Biochemist: This site on an acylphosphatase from Pleurocapsales puts charged arginines and a loop's polar backbone right beside a greasy methionine. How does a minibinder satisfy that mixture?

Target sequence: MKKIRAIVSGQVQGVGFRMSTRSQARQIGIDGFVRNLSNGNVEIMAKGEAQKVDQFLEWAKSGPPSAVVNKLEVEVLVDDGEEFDGFEIRK

Starting binder: MPPRQRATLDFRGNVATARDERGRLILRVRVSAAGYAIEVREGRRRLRDVFVRTAEAAHAVIARRVAGDNADDIGDYLHERQEELQREARRQ

In silico complex, binder last:
């Protein structure tokens, strides 16, 4: 199992990023959440099999068609036992 | 084409409605398992009907008329509704 926190910068709010992230994560089979940050970035928490998490991160480098991802900053976390109920959009 | 507008949103079941500050319709979106039916106000008296199959295509249509935050909120809501409808159809 691999757990990551990612910060996505660019033109990433108002472009359908949250719903597309949720869709991709659920299709790949990883858990976690996505939310908008007040600074205009997007935060993603993702947990799952390492290969699936890596597949998801490869997608996130580009995001949905309307997004312009300038930077994807990824921190690999120690799995602290936090459980997610699927993949959801958070406020 | 009118510029993007900040909208007041109303979500009821499988329908999202966006209205301007004066209460005039900007667009209305109905989701089903098959896709998104979008009524878009064009000019003062005309509505255009658009059907698209994916949430991303629906977002693109919506975002041409309303502010990006409004478009995201509509997409987030209706996409979750669509997935629920699709799950319900499989269970029946």
């Amino acid at each position: 199992m691999k757990k990551i926190r990612a910060i996505v910068s660019g033109q990433v709010q108002g472009v359908g990023f949250r719903m597309s992230t949720r869709s991709q994560a659920r299709q790949i089979g990883i858990d976690g959440f996505v939310r908008n940050l007040s600074n205009g970035n997007v935060e993603i928490m993702a947990k799952g099999e390492a290969q699936k998490v890596d597949q998801f991160l490869e997608w996130a480098k580009s995001g949905p068609p309307s997004a312009v991802v300038n930077k994807l900053e990824v921190e690999v976390l120690v799995d602290d036992g936090e459980e997610f109920d699927g993949f959801e959009i958070r406020k | 084409m009118p510029p993007r507008q900040r909208a007041t949103l109303d979500f009821r079941g499988n329908v999202a409605t966006a209205r301007d500050e004066r209460g005039r319709l900007i667009l209305r979106v109905r989701v089903s398992a098959a896709g998104y039916a979008i009524e878009v106000r064009e000019g003062r008296r005309r509505l255009r009907d658009v059907f698209v199959r994916t949430a991303e295509a629906a977002h693109a249509v919506i975002a041409r008329r309303v502010a990006g935050d409004n478009a995201d909120d509509i997409g987030d809501y209706l996409h979750e509704r669509q997935e629920e409808l699709q799950r319900e159809a499989r269970r029946q």

Structural biologist: None of these binders has been made or assayed, so structures and outcomes alike are predictions. The binder's first helix lies against target V15, G16, M19 and S20. Its second meets the target's G14–G16 loop and offers acids to R18, R22 and R26. Each candidate is compared with the parent sequence, the best binder so far, and only improvements are carried forward.

Biochemist: Rate D76A as positive, negative or null for affinity.

Structural biologist: Strongly negative, by prediction. Binder D76, in the second helix, forms a salt bridge with target R18, rests against R18 and I89, and hydrogen-bonds to the M19 backbone, while its own backbone bonds to R22. Alanine gives no reliable pose, perhaps because it removes the carboxylate and offers little in return.

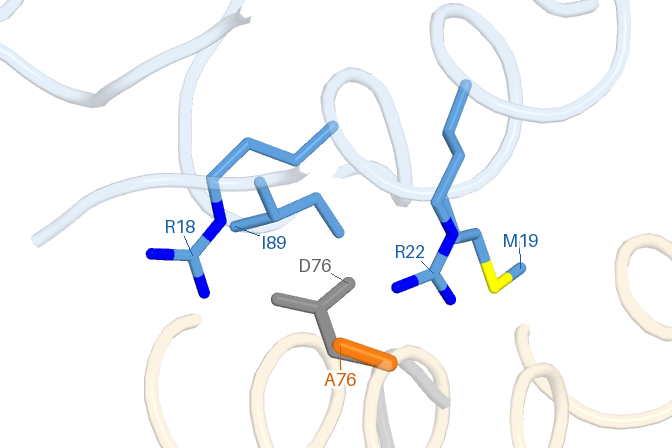
D76A overlaid on the parent's pose, with the old side chain gray, the new one orange, and target R18, M19, R22 and I89 blue. Only one of the repeated predictions is pictured each time, with dashes for its possible hydrogen bonds; the description keeps to bonds found in a majority of the models.

Biochemist: Classify E56S as affinity-enhancing, affinity-reducing or neutral.

Structural biologist: Affinity-reducing, as modelled. Binder E56, in the first helix, hydrogen-bonds to target S20. Serine may be too short to reach, and the binder's placement becomes uncertain.

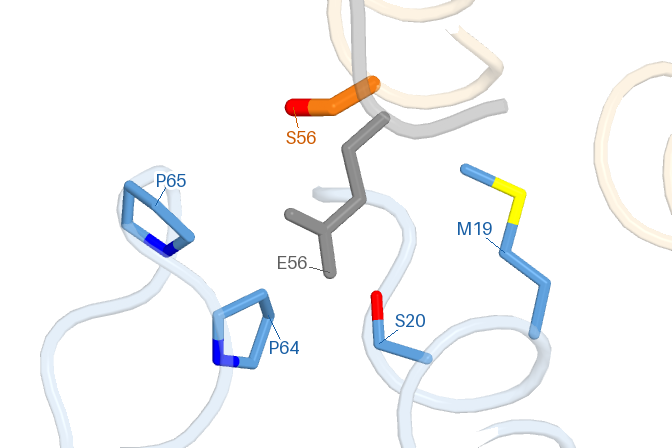
E56S with target M19, S20, P64 and P65.

Biochemist: True or false: H79Y binds less tightly than the parent sequence.

Structural biologist: True, it is predicted to bind far less tightly. Binder H79, in the second helix, sits against target S23. With tyrosine no convincing complex emerges, suggesting that the larger ring fits poorly.

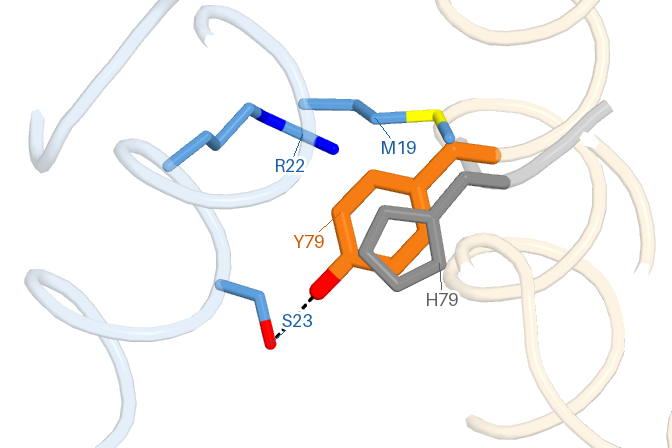
H79Y with target M19, R22 and S23.

Biochemist: Is E80R predicted to be the better binder?

Structural biologist: No, predicted much worse. Binder E80, in the second helix, pairs with target R22 and R26, though it also lies near the acidic E88. Arginine leaves the docking unresolved; repulsion from those arginines probably outweighs any attraction to E88.

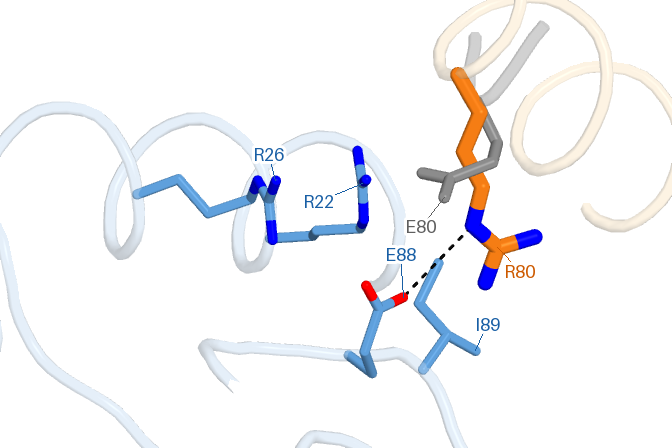
E80R with target R22, R26, E88 and I89.

Biochemist: Does binding rise after D76L?

Structural biologist: No, computed binding falls sharply. Leucine cannot keep aspartate's salt bridge to target R18, and no dependable arrangement appears in which packing makes up the loss.

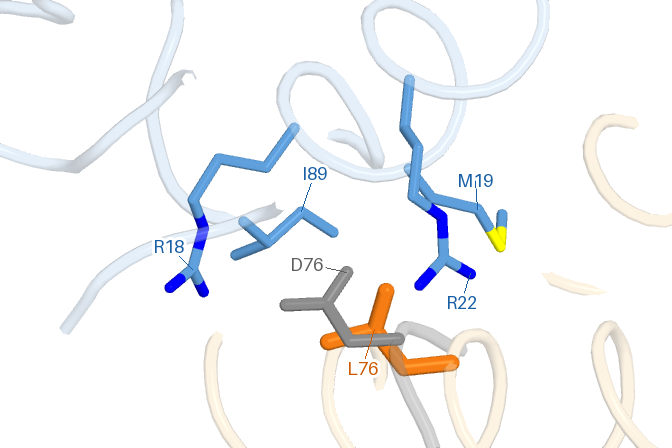
D76L with target R18, M19, R22 and I89.

Biochemist: What is the expected outcome of D72T?

Structural biologist: Greatly diminished binding is expected. Binder D72, in the second helix, touches target G14 and hydrogen-bonds to the backbone of G14, V15 and G16. A carboxylate suits a run of backbone amides, and neutral threonine probably cannot substitute. The candidate has no settled position.

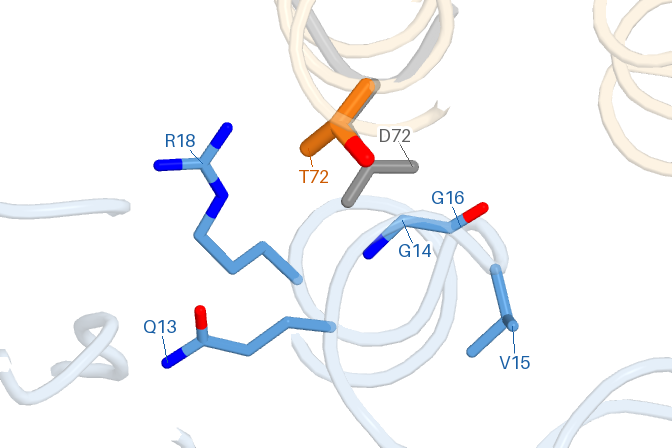
D72T overlaid on the parent's pose, with target Q13 through G16 and R18.

Biochemist: How would you rate G68E for affinity?

Structural biologist: Heavily negative in the prediction. Binder G68, in the second helix, only grazes target G14. Glutamate might crowd that loop, but without a trustworthy pose the cause stays open.

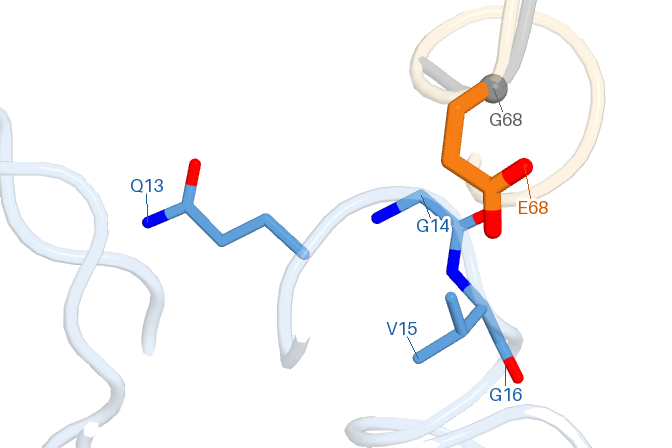
G68E overlaid on the parent's pose, with target Q13 through G16.

Biochemist: Is H79F enhancing, reducing or neutral?

Structural biologist: Predicted to be strongly affinity-reducing. Histidine's contact with target S23 gives way to an ill-defined complex. Phenylalanine fares like tyrosine, which points to the large ring more than the hydroxyl.

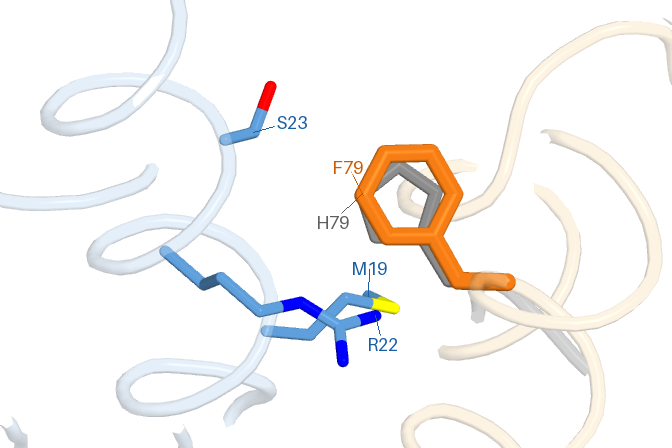
H79F with target M19, R22 and S23.

Biochemist: True or false: A55E loosens binding.

Structural biologist: True, and considerably, as computed. Binder A55, in the first helix, nestles against target M19. Glutamate brings bulk and charge to a nonpolar contact, which may be why this candidate cannot be placed with confidence.

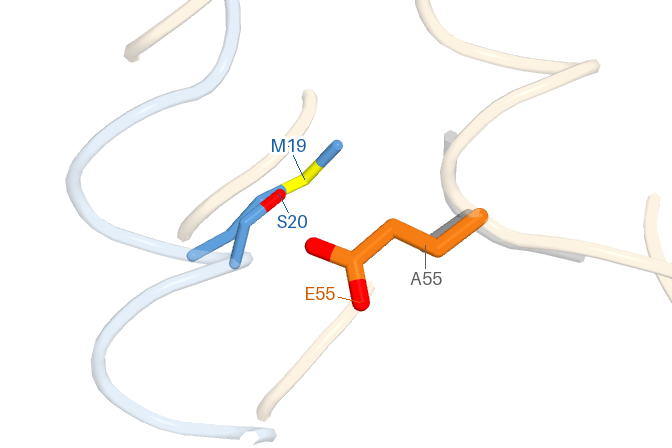
A55E overlaid on the parent's pose, with target M19 and S20.

Biochemist: Is H59R predicted to bind better?

Structural biologist: No, predicted far worse. Binder H59, in the first helix, fits against target V15, G16 and M19 and hydrogen-bonds to the G16 backbone. Long, charged arginine presumably cannot copy that compact fit, and its binding mode is unclear.

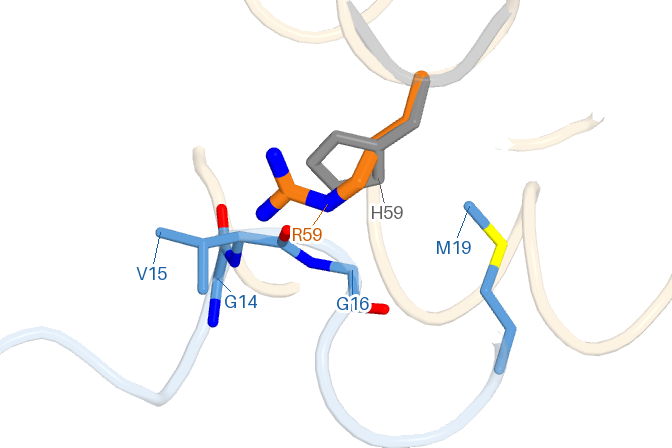
H59R overlaid on the parent's pose, with target G14, V15, G16 and M19.

Biochemist: Determine whether binding rises after D76I.

Structural biologist: Yes, predicted binding rises greatly, and this becomes the parent sequence. Isoleucine gives up aspartate's contacts with target R18 and the M19 backbone, but packs against M19 and I89 and keeps its backbone bond to R22. Target R18 now pairs with binder D72 and releases binder D73. Binder E56 gains contact with target P65, and binder H79 with target M19, which binder H59 leaves.

Biochemist: Why should it differ from leucine?

Structural biologist: Hydrophobicity alone cannot explain it. Isoleucine branches next to the backbone, so my inference is that its shape fills a space that alanine underfills and leucine fits badly.

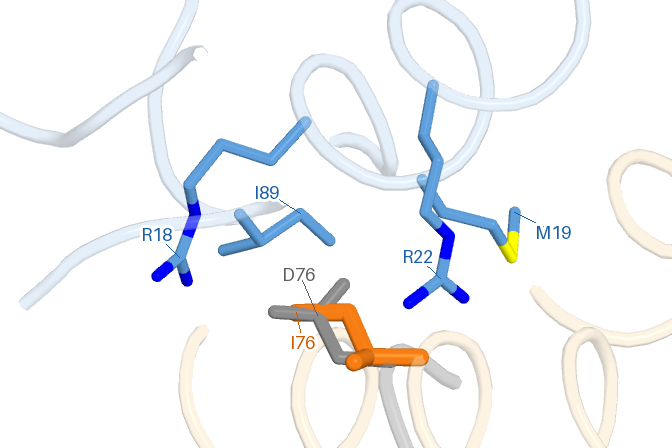
D76I with target R18, M19, R22 and I89.

Biochemist: What outcome is expected from A67L?

Structural biologist: Much weaker predicted binding than the new parent's. Neither alanine nor leucine at this binder loop position touches the target consistently, so the contacts don't explain it.

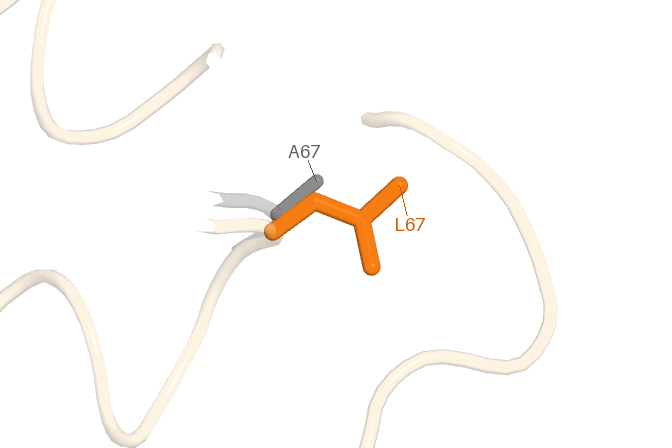
A67L, with no target residue close enough to draw.

Biochemist: Positive, negative or null for L47R?

Structural biologist: Strongly negative, as modelled. Neither side chain makes lasting target contact from this binder strand. Arginine could disturb the binder's own fold, but that is conjecture.

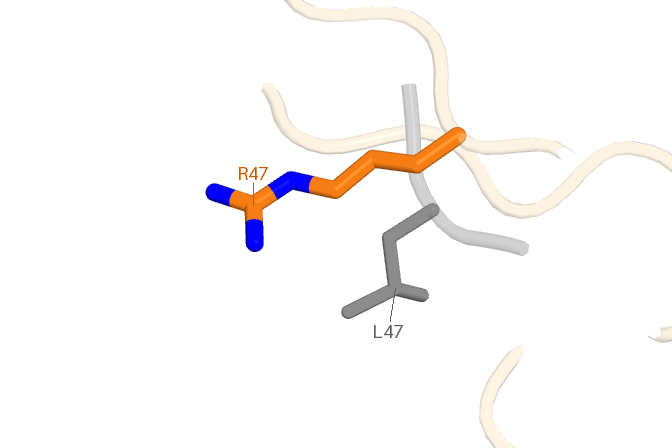
L47R, with no target residue close enough to draw.

Biochemist: How do you classify H59L?

Structural biologist: Affinity-reducing, by prediction. Leucine touches target M19 but loses histidine's packing against V15 and G16 and its bond to the G16 backbone. Binder I76 gains contact with target R18, while binder E56 loses its bond to target S20. The added packing apparently doesn't repay those losses.

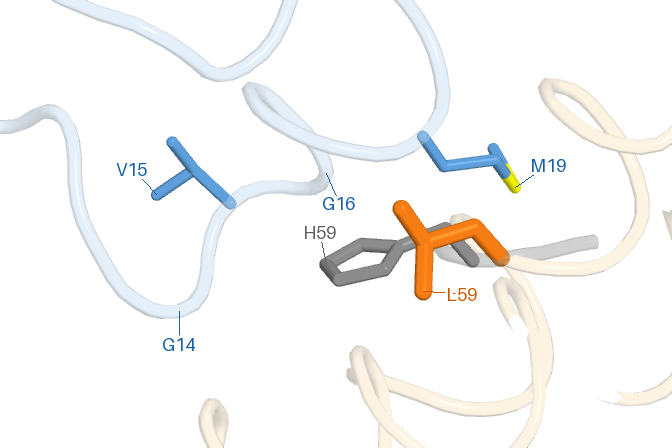
H59L with target G14, V15, G16 and M19.

Biochemist: True or false: I76Y binds less tightly than the parent sequence.

Structural biologist: True, far less tightly in the model. Isoleucine's fit against target M19 and I89 is replaced by no credible pose. Tyrosine is probably too bulky, consistent with a position that selects for shape.

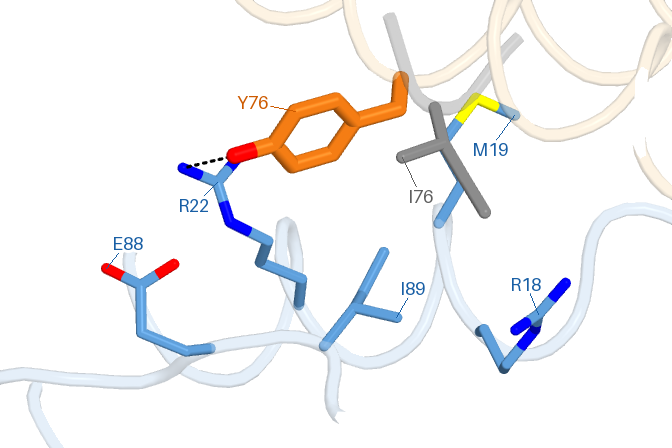
I76Y with target R18, M19, R22, E88 and I89.

Biochemist: Is H79Q predicted to be the better binder?

Structural biologist: Yes, predicted better, so this mutation joins D76I in the parent sequence. Histidine leans on target M19 and S23. Glutamine leaves S23, keeps the M19 contact, and adds hydrogen bonds to the M19 backbone and to R22. Binder H59 also regains target M19. A flexible amide can donate and accept hydrogen bonds, plausibly reaching partners that the rings cannot.

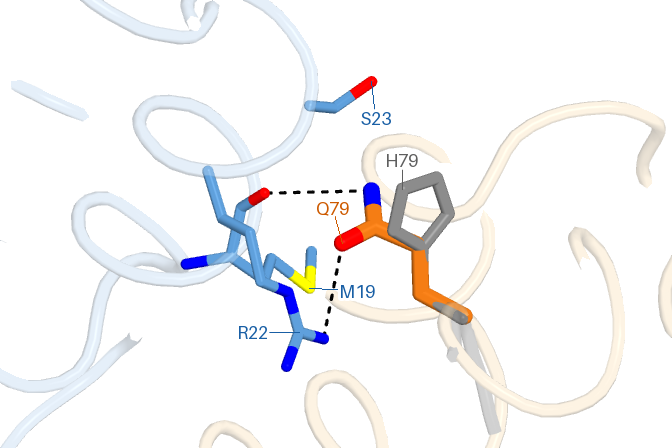
H79Q with target M19, R22 and S23.

Biochemist: Does binding rise after E83D?

Structural biologist: No, computed binding stays about flat. Either acid at this second-helix position forms a salt bridge with target R26, so length seems to matter little. The parent sequence keeps E83.

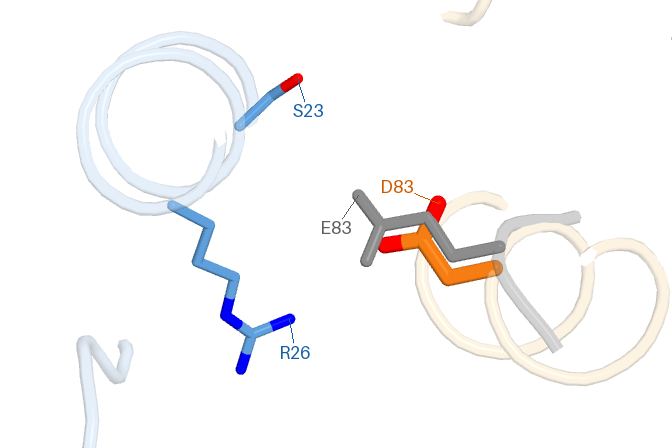
E83D with target S23 and R26.

Biochemist: What is the expected outcome of H59S?

Structural biologist: Sharply diminished binding is expected, with no clear docking geometry. Serine is probably too small to cover target V15, G16 and M19 or to reach the G16 backbone as histidine does.

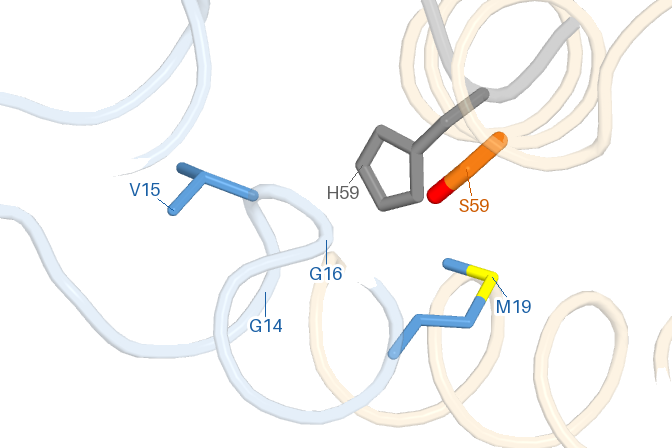
H59S with target G14, V15, G16 and M19.

Biochemist: Which sequence comes out best overall?

Structural biologist: The one carrying D76I and H79Q, predicted to bind far better than the start: MPPRQRATLDFRGNVATARDERGRLILRVRVSAAGYAIEVREGRRRLRDVFVRTAEAAHAVIARRVAGDNADDIGIYLQERQEELQREARRQ

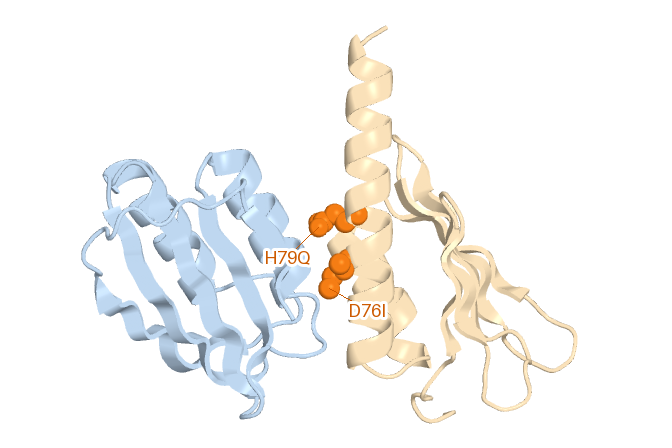
The final complex, with the target pale blue, the binder pale orange, and the side chains from D76I and H79Q as orange spheres.

Biochemist: So what does this target want from a binder?

Structural biologist: The predictions favor closely fitted packing flanked by acids. On the binder's second helix, that means aspartate at 72 for the target's G14–G16 backbone and R18, isoleucine at 76 against I89, and glutamine at 79 for M19 and R22. Glutamate at 80 pairs with target R22 and R26, and either acid serves at 83. On the first helix, they favor alanine at 55 against target M19, glutamate at 56 reaching S20, and histidine at 59 to both pack and hydrogen-bond at G16.

They disfavor large aromatic rings at binder positions 76 and 79, alanine or leucine at 76, arginine at 80, glutamate at 55 or 68, and the replacements tried at 56, 59 and 72. A67L and L47R warn that even positions without steady target contact can be costly to change.